Designing a nanobody against a bacterial four helix bundle protein

The site on this bacterial four helix bundle protein poses a mixed chemical problem. Hydrophobic side chains lie among aspartates and glutamates along its helices, so a binder has to cover greasy surface without leaving buried charges unpaired.

Target sequence: MKLDEFGALIKANELFDLVVEDILALERSFGIRRLADQQVGTADFIAANIEEGYGRGSQRVYAQFLIIARGSAQETKGPYGRMKHWFSAEKIEARQSLCDEIIGILTATITTLKSK

Starting nanobody (VHH): EVQLVESGGGVVQPGGSLRLSCAASGFTISNYPMYWYRQAAGIERELIASINRRGKTTYVDSVKGRFTISRDNSENTMYLQMNSLRAEDTGLYYCASYLRPNPLYPGDRELYWGQGTLVTVSS

In silico complex, binder last:
């Protein structure tokens, strides 16, 4: 499978752009700045770890990097639940659902890579 | 070692323009999202613009249409073109990126900043 056709990477790139848009919408908001800055980094590292694992060229190493990418997806999902004062419930649910889609694809892919 | 160095700040009149530079060393800027932050007096540092690794740019509403990020990958340098400057644009401008400090620990990430460059917009 070509990397640019991998559903988890496609969705991770979409999530990153949405997270950046969400954080930019918080301009001058009180009390959230540190969490907002961390959110951008965790969202980026989903795609970064998928890409790095793919580039290393072994299935075993690739699976290890996908496990890390899945951790980053979980770390992106969690803080949205603490952002109810800044974002609508509908937006929070959409972002967390996208994180869950990414986690599901990564989990299935890791299982496949470890089974051969 | 990772280094980010901002330059190009100065004093300009309202309506004027400045071009900020962010010279990077120790990593290849095209491999990472890059960010511009602004810190005005009495306000926490805020993200104002980003460029993703595919070149898509995103801006906070207050600067959209006036500020433009670009990269020169051959010089490993990011730029922020600031046009139609307003008094509220006054502040310290930082470039930043999230980087892996040690390639042996792929789970570790740190936010790297420059020292900042001061932009003052006053009559």
């Amino acid at each position: 499978m070509k990397l640019d056709e991998f559903g988890a990477l496609i969705k991770a790139n979409e999530l990153f752009d949405l997270v950046v848009e969400d954080i930019l919408a918080l301009e001058r908001s009180f009390g959230i700045r540190r969490l907002a800055d961390q959110q951008v980094g965790t969202a980026d590292f989903i795609a970064a770890n998928i890409e790095e694992g793919y580039g290393r060229g072994s299935q075993r190493v690739y699976a290890q990097f996908l496990i890390i990418a899945r951790g980053s997806a979980q770390e992106t999902k969690g803080p949205y639940g603490r952002m109810k004062h800044w974002f609508s419930a509908e937006k929070i649910e959409a972002r967390q659902s996208l994180c869950d889609e990414i986690i599901g694809i990564l989990t299935a892919t890791i299982t496949t890579l470890k089974s051969k | 070692e990772v280094q980010l160095v901002e330059s190009g700040g100065g004093v300009v009149q309202p309506g004027g323009s400045l071009r900020l530079s962010c010279a990077a060393s120790g990593f290849t800027i095209s491999n990472y999202p890059m960010y511009w932050y602004r810190q005005a007096a009495g306000i926490e540092r805020e993200l104002i613009a980003s460029i993703n690794r595919r070149g898509k740019t995103t801006y906070v509403d207050s600067v959209k249409g006036r500020f433009t990020i670009s990269r020169d990958n051959s010089e490993n340098t990011m730029y922020l073109q600031m046009n139609s400057l307003r008094a509220e644009d006054t502040g310290l401008y930082y470039c930043a990126s999230y980087l892996r400090p040690n390639p042996l620990y792929p789970g570790d990430r740190e936010l790297y900043w420059g020292q900042g460059t001061l932009v003052t917009v006053s009559s």

Residues are numbered sequentially along each chain, not by an antibody scheme. At the start, the binder's CDR1 and CDR2 loops gather around target F16, CDR3 lies across target G41 and F45, and the framework reaches target L24 through R33. All structures and binding effects here are predictions from computer-built interfaces, not measurements. Each candidate mutates the working design, the best binder so far.

1. Problem: What do Y35F, T58E and R100L, one in each CDR, do together? Solution: They are predicted to be damaging. Binder F35 keeps its contacts with target F16 and V40, but E58 brings a negative charge close to target E21. L100 trades a hydrogen bond to target N49 and a salt bridge to E52 for packing. Poorer charge matching is a plausible cause.

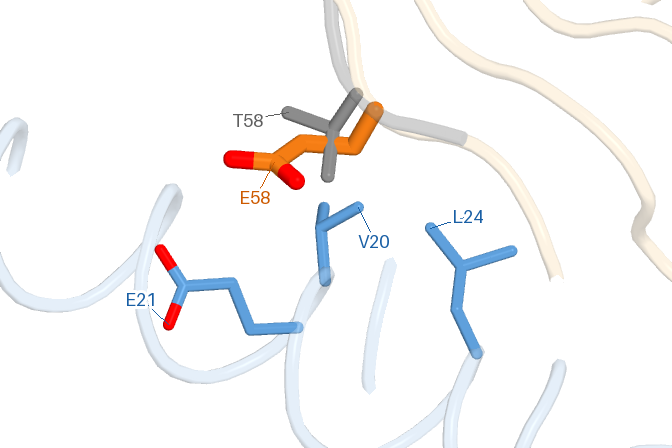
T58E beside target V20, E21 and L24, with the old side chain gray, the new one orange and target residues blue. The close-ups each come from a single predicted structure, whose polar contacts are dashed; the text follows the consensus of the predictions, so the two can differ.

2. Problem: How does T58A in CDR2 fare alone? Solution: The candidate is predicted to bind more tightly and becomes the working design. Threonine rests against target V20, E21 and L24, whereas alanine only grazes V20 and L24. Reduced contact does not itself explain the gain, though a smaller residue may fit this helix more easily.

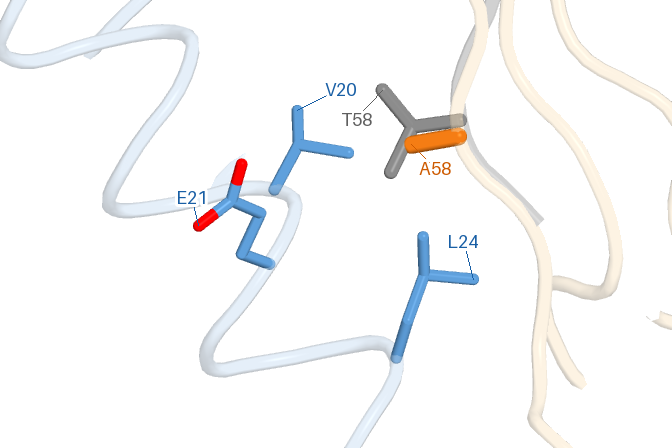
T58A with target V20, E21 and L24.

3. Problem: What follows from N52S in CDR2 with Y98F and L104D in CDR3? Solution: The set is predicted to be advantageous and is carried forward. Binder S52 stays against target F16 but gives up a hydrogen bond to D17. F98 loses the hydroxyl that bonds to the backbone of target D37 and settles against D37, Q38 and G41. Binder position 104 has no stable contact either way. Better ring packing may help, but no mutation is isolated.

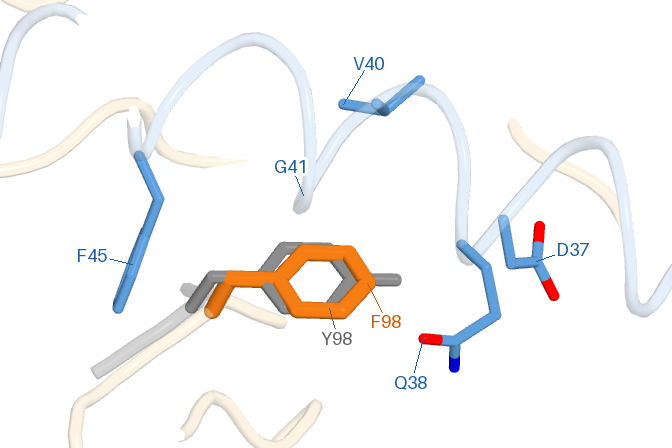
Y98F among target D37, Q38, V40, G41 and F45.

4. Problem: What about S50W in CDR2 with D108F and R109N in CDR3? Solution: Much weaker binding is predicted. Binder W50 reaches target F16, D17 and V20, while position 108 still only skims target F45. N109 keeps contact with F45 but lacks arginine's hydrogen bond to target T42 and salt bridge to E75. Those losses, or crowding by tryptophan, may outweigh the added packing.

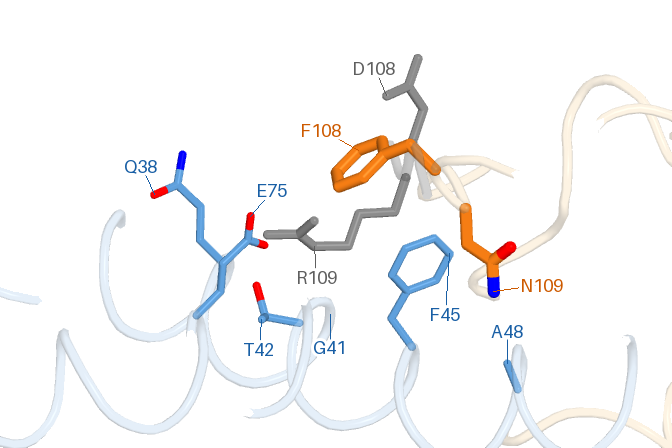
R109N and D108F with target residues including T42, F45 and E75.

5. Problem: How does Y35F combine with the CDR2 mutations S52L, R53K and R54H? Solution: The combination is predicted to be severely damaging. Binder F35 loses target F16, L52 adds contact with target D17, and the salt bridge from position 53 moves from target D44 to E51. H54 gives up arginine's bonds to target N13 and D17, which may loosen CDR2's hold.

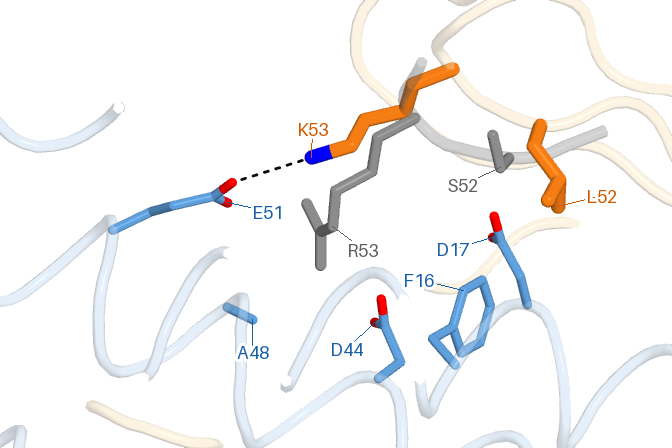
R53K and S52L with target F16, D17, D44, A48 and E51.

6. Problem: What happens with P33Y in CDR1, K56R in CDR2, F98S and R109K? Solution: This candidate is predicted to bind far more weakly. It cannot be placed reliably on the target, so its contacts are unknown. The mutations put at risk binder P33's packing against target F16 and D44, the ring at 98, and salt bridges to target D17 and E75.

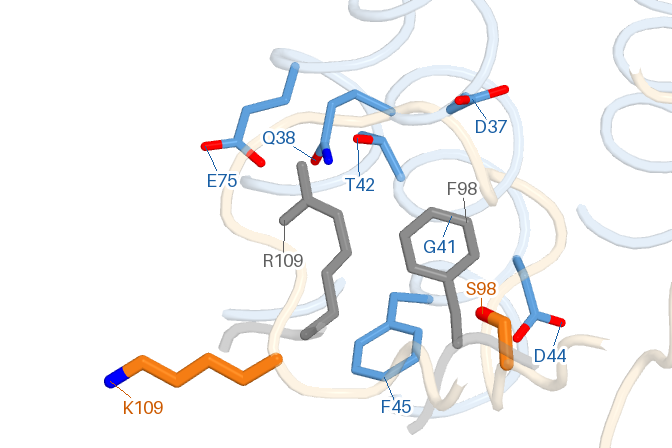
R109K and F98S, overlaid on the working design's pose, near target D37, G41, T42 and E75.

7. Problem: Where do Y35H, S52I, R54G and, in CDR3, L111I lead? Solution: They are predicted to be highly damaging. Binder H35 loses target F16 and only brushes V40, although I52 still meets F16. Neither G54 nor I111 keeps a stable contact. Thinner packing and the missing arginine bonds to target N13 and D17 are likely contributors.

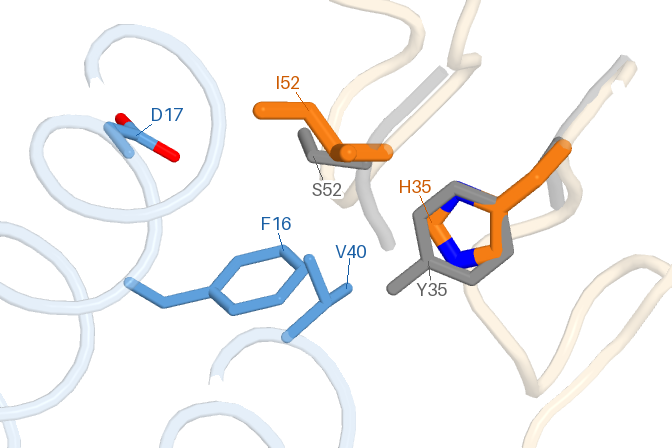
S52I and Y35H beside target F16, D17 and V40.

8. Problem: What is the effect of Y35F, R53K and F98L? Solution: Predicted binding is much weaker. Binder F35 retains target F16 and V40, K53 switches from target D44 to E51, and L98 shifts from target D37 and Q38 toward V40 and D44. Framework Y37 also loses its hold on target D37, suggesting that conservative mutations can together unsettle other contacts.

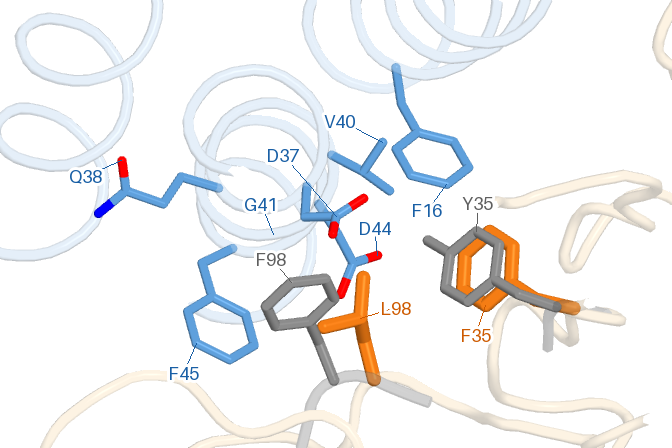
F98L and Y35F with target residues including F16, D37, V40 and G41.

9. Problem: How do Y35I, S50V, and the CDR3 mutations P106V and L111H fare? Solution: The candidate is predicted to bind more weakly. Binder V50 gains packing against target V20, and H111 remains marginal near target D37. However, I35 loses target F16, and V106 abandons proline's contacts with target F65 and I68. The lost hydrophobic contact probably outweighs the gain.

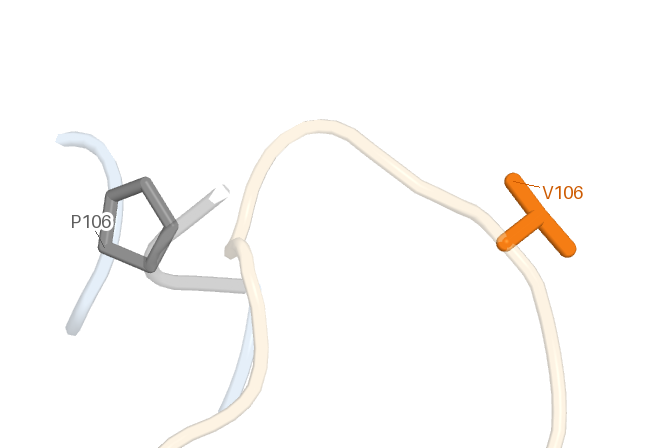
P106V, with the earlier binder overlaid on the new pose and no target residue close enough to draw.

10. Problem: What comes of P33K, S50R, A58M and R109L? Solution: They are predicted to be very damaging. No trustworthy binding arrangement emerges, so any explanation is tentative. Longer side chains at binder positions 33, 50 and 58 may crowd the surface around target F16 and V20, and leucine cannot reproduce arginine's salt bridge to target E75.

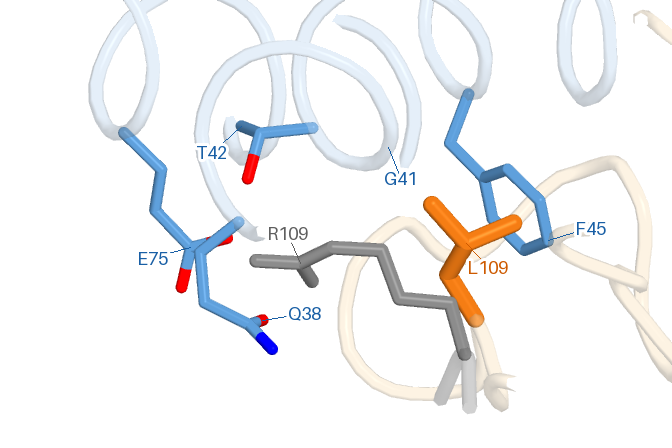
R109L, overlaid on the working design's pose, with target Q38, G41, T42, F45 and E75.

11. Problem: What do S52N, A58Q, F98D and L111I bring? Solution: Weaker binding is predicted. Binder N52 and Q58 each add a hydrogen bond to target D17, but D98 touches only target G41, and I111 loses a faint contact with target D37. Replacing a ring with a carboxylate on this acidic surface may cost more than the new bonds return.

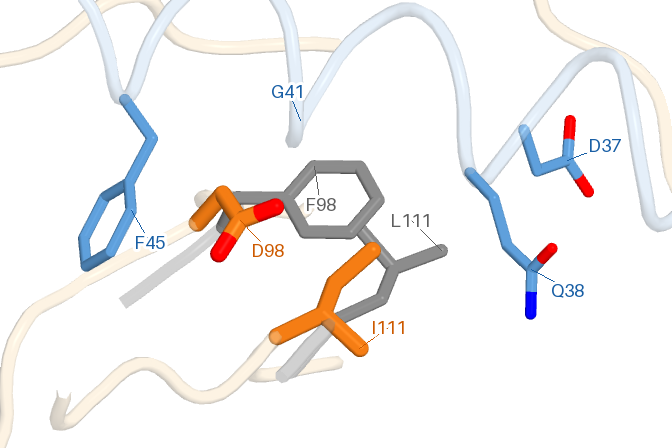
F98D and L111I near target D37, Q38, G41 and F45.

12. Problem: How does the design respond to S52I, K56R, F98Y and R109K? Solution: It is predicted to bind far more weakly. The replaced residues contact target F16, D17, G41 and E75, among others, but the new complex is too uncertain to show what survives. Preserving charge and aromatic character is apparently not enough here.

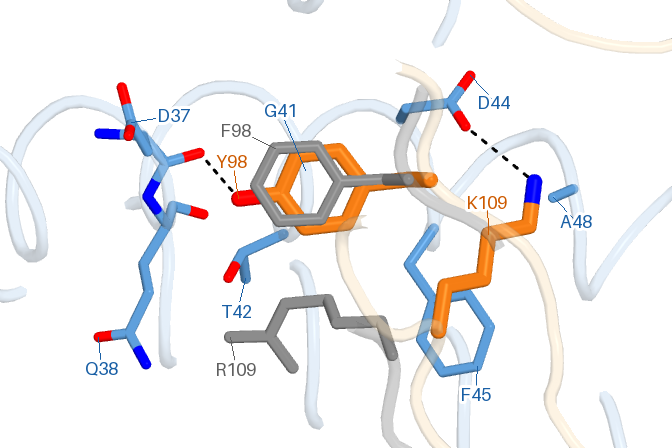
R109K and F98Y with target residues including D37, G41, D44 and F45.

13. Problem: What about N31R and P33N in CDR1 with L99V and L111R in CDR3? Solution: These are predicted to be advantageous, and all enter the working design. Binder N33 keeps proline's packing against target F16 and D44 and adds a hydrogen bond to D44. Binder Y35 now bonds to D44 too, and F98 gains target D44 and F45. R111 bonds to the backbone of target D37, which leucine hardly reaches, while R31 and V99 make no lasting contact. Better pairing of D44 is a plausible, unproven reason.

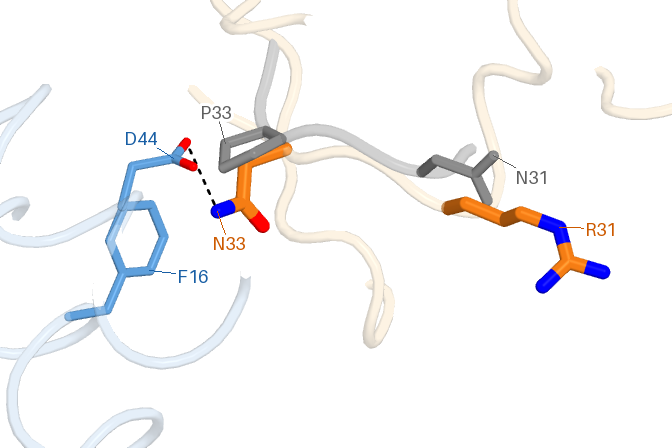
P33N and N31R with target F16 and D44.

14. Problem: What results from S50Y, K56N, A58L and P106F? Solution: The set is predicted to be strongly damaging. Binder Y50 and L58 add contacts along the target helix from F16 to L24, and F106 adds target V61. N56, however, loses lysine's salt bridge to target D17. That loss, or excess bulk in CDR2, could be responsible.

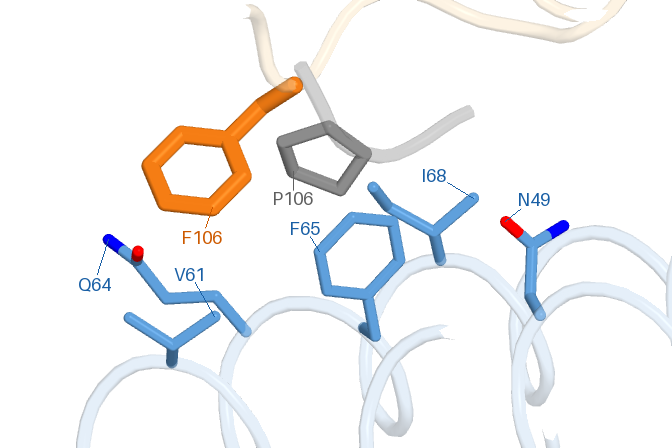
P106F with target N49, V61, Q64, F65 and I68.

15. Problem: How does R53Y fare with the CDR3 mutations P103G, R109G and R111Q? Solution: They are predicted to be tolerated, leaving binding about level, and the working design stays unchanged. Binder Y53 keeps a hydrogen bond to target N13 and replaces the salt bridge to E51 with another. G103 preserves the backbone bond to target R56. G109 loses salt bridges to target D44 and E52, and Q111 loses target D37. The contacts do not explain why this costs so little.

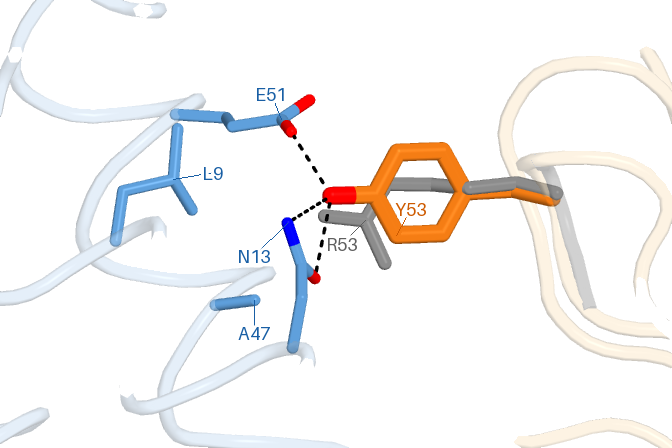
R53Y with target L9, N13, A47 and E51.

16. Problem: What do N33L, F98M and D104W do? Solution: The candidate is predicted to bind much more weakly. Binder L33 touches target D44 but cannot hydrogen bond to it, and binder Y35 loses both its D44 bond and its contact with target F16. M98 retains only target F45, while position 104 stays at the fringe of target R56. Disruption around D44 is a likely factor.

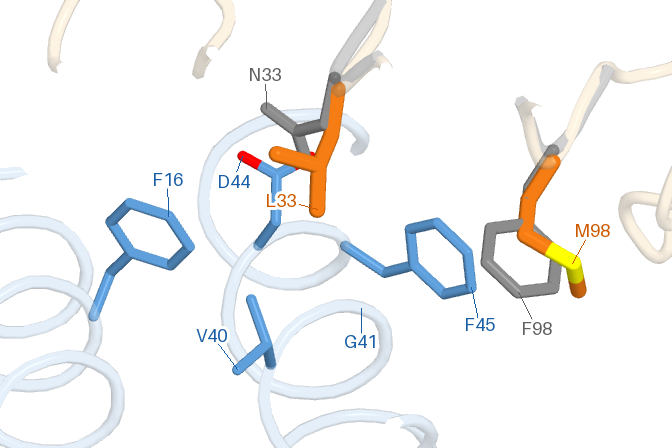
N33L and F98M, with the earlier binder overlaid on the new pose, near target F16, V40, G41, D44 and F45.

The best design is candidate 13, predicted to bind far more tightly than the start and modelled with a confident interface. It carries N31R, P33N, N52S, T58A, Y98F, L99V, L104D and L111R.

Final sequence: EVQLVESGGGVVQPGGSLRLSCAASGFTISRYNMYWYRQAAGIERELIASISRRGKTAYVDSVKGRFTISRDNSENTMYLQMNSLRAEDTGLYYCASFVRPNPDYPGDRERYWGQGTLVTVSS

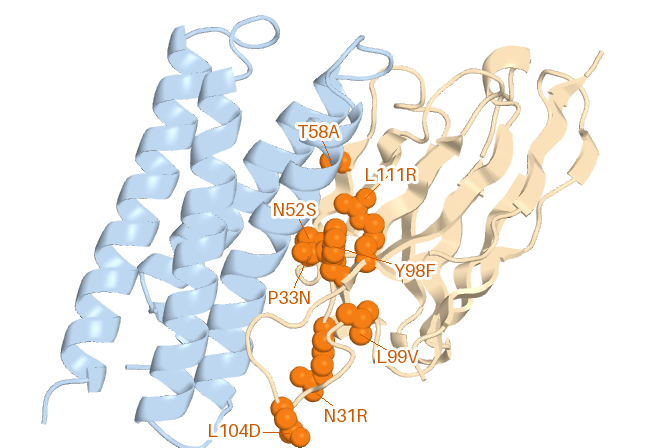
The final complex, with the target pale blue, the binder pale orange and side chains that differ from the start as orange spheres.

What does this target want from a binder? The predictions favor aromatic packing joined to polar partners for its acids. Binder N33 and Y35 cover target F16 and hydrogen bond to D44, while F98 lies over target V40, G41 and F45. Around that center, binder R54 and K56 pair with target D17, R100 pairs with target E52, P106 meets target F65, and the framework holds target L24 through R33. Not every charge looks essential, since the arginines at binder positions 53, 109 and 111 can be replaced together with little predicted change.

The predictions also favor small CDR2 residues facing the target's F16 to L24 helix: serine at 50 and 52, and alanine at 58. They argue against adding bulk there, replacing binder Y35 or F98, removing the positive partners of target D17, or placing acids at binder positions 58 and 98. Only T58A is tested alone, so the other preferences are inferences from grouped mutations.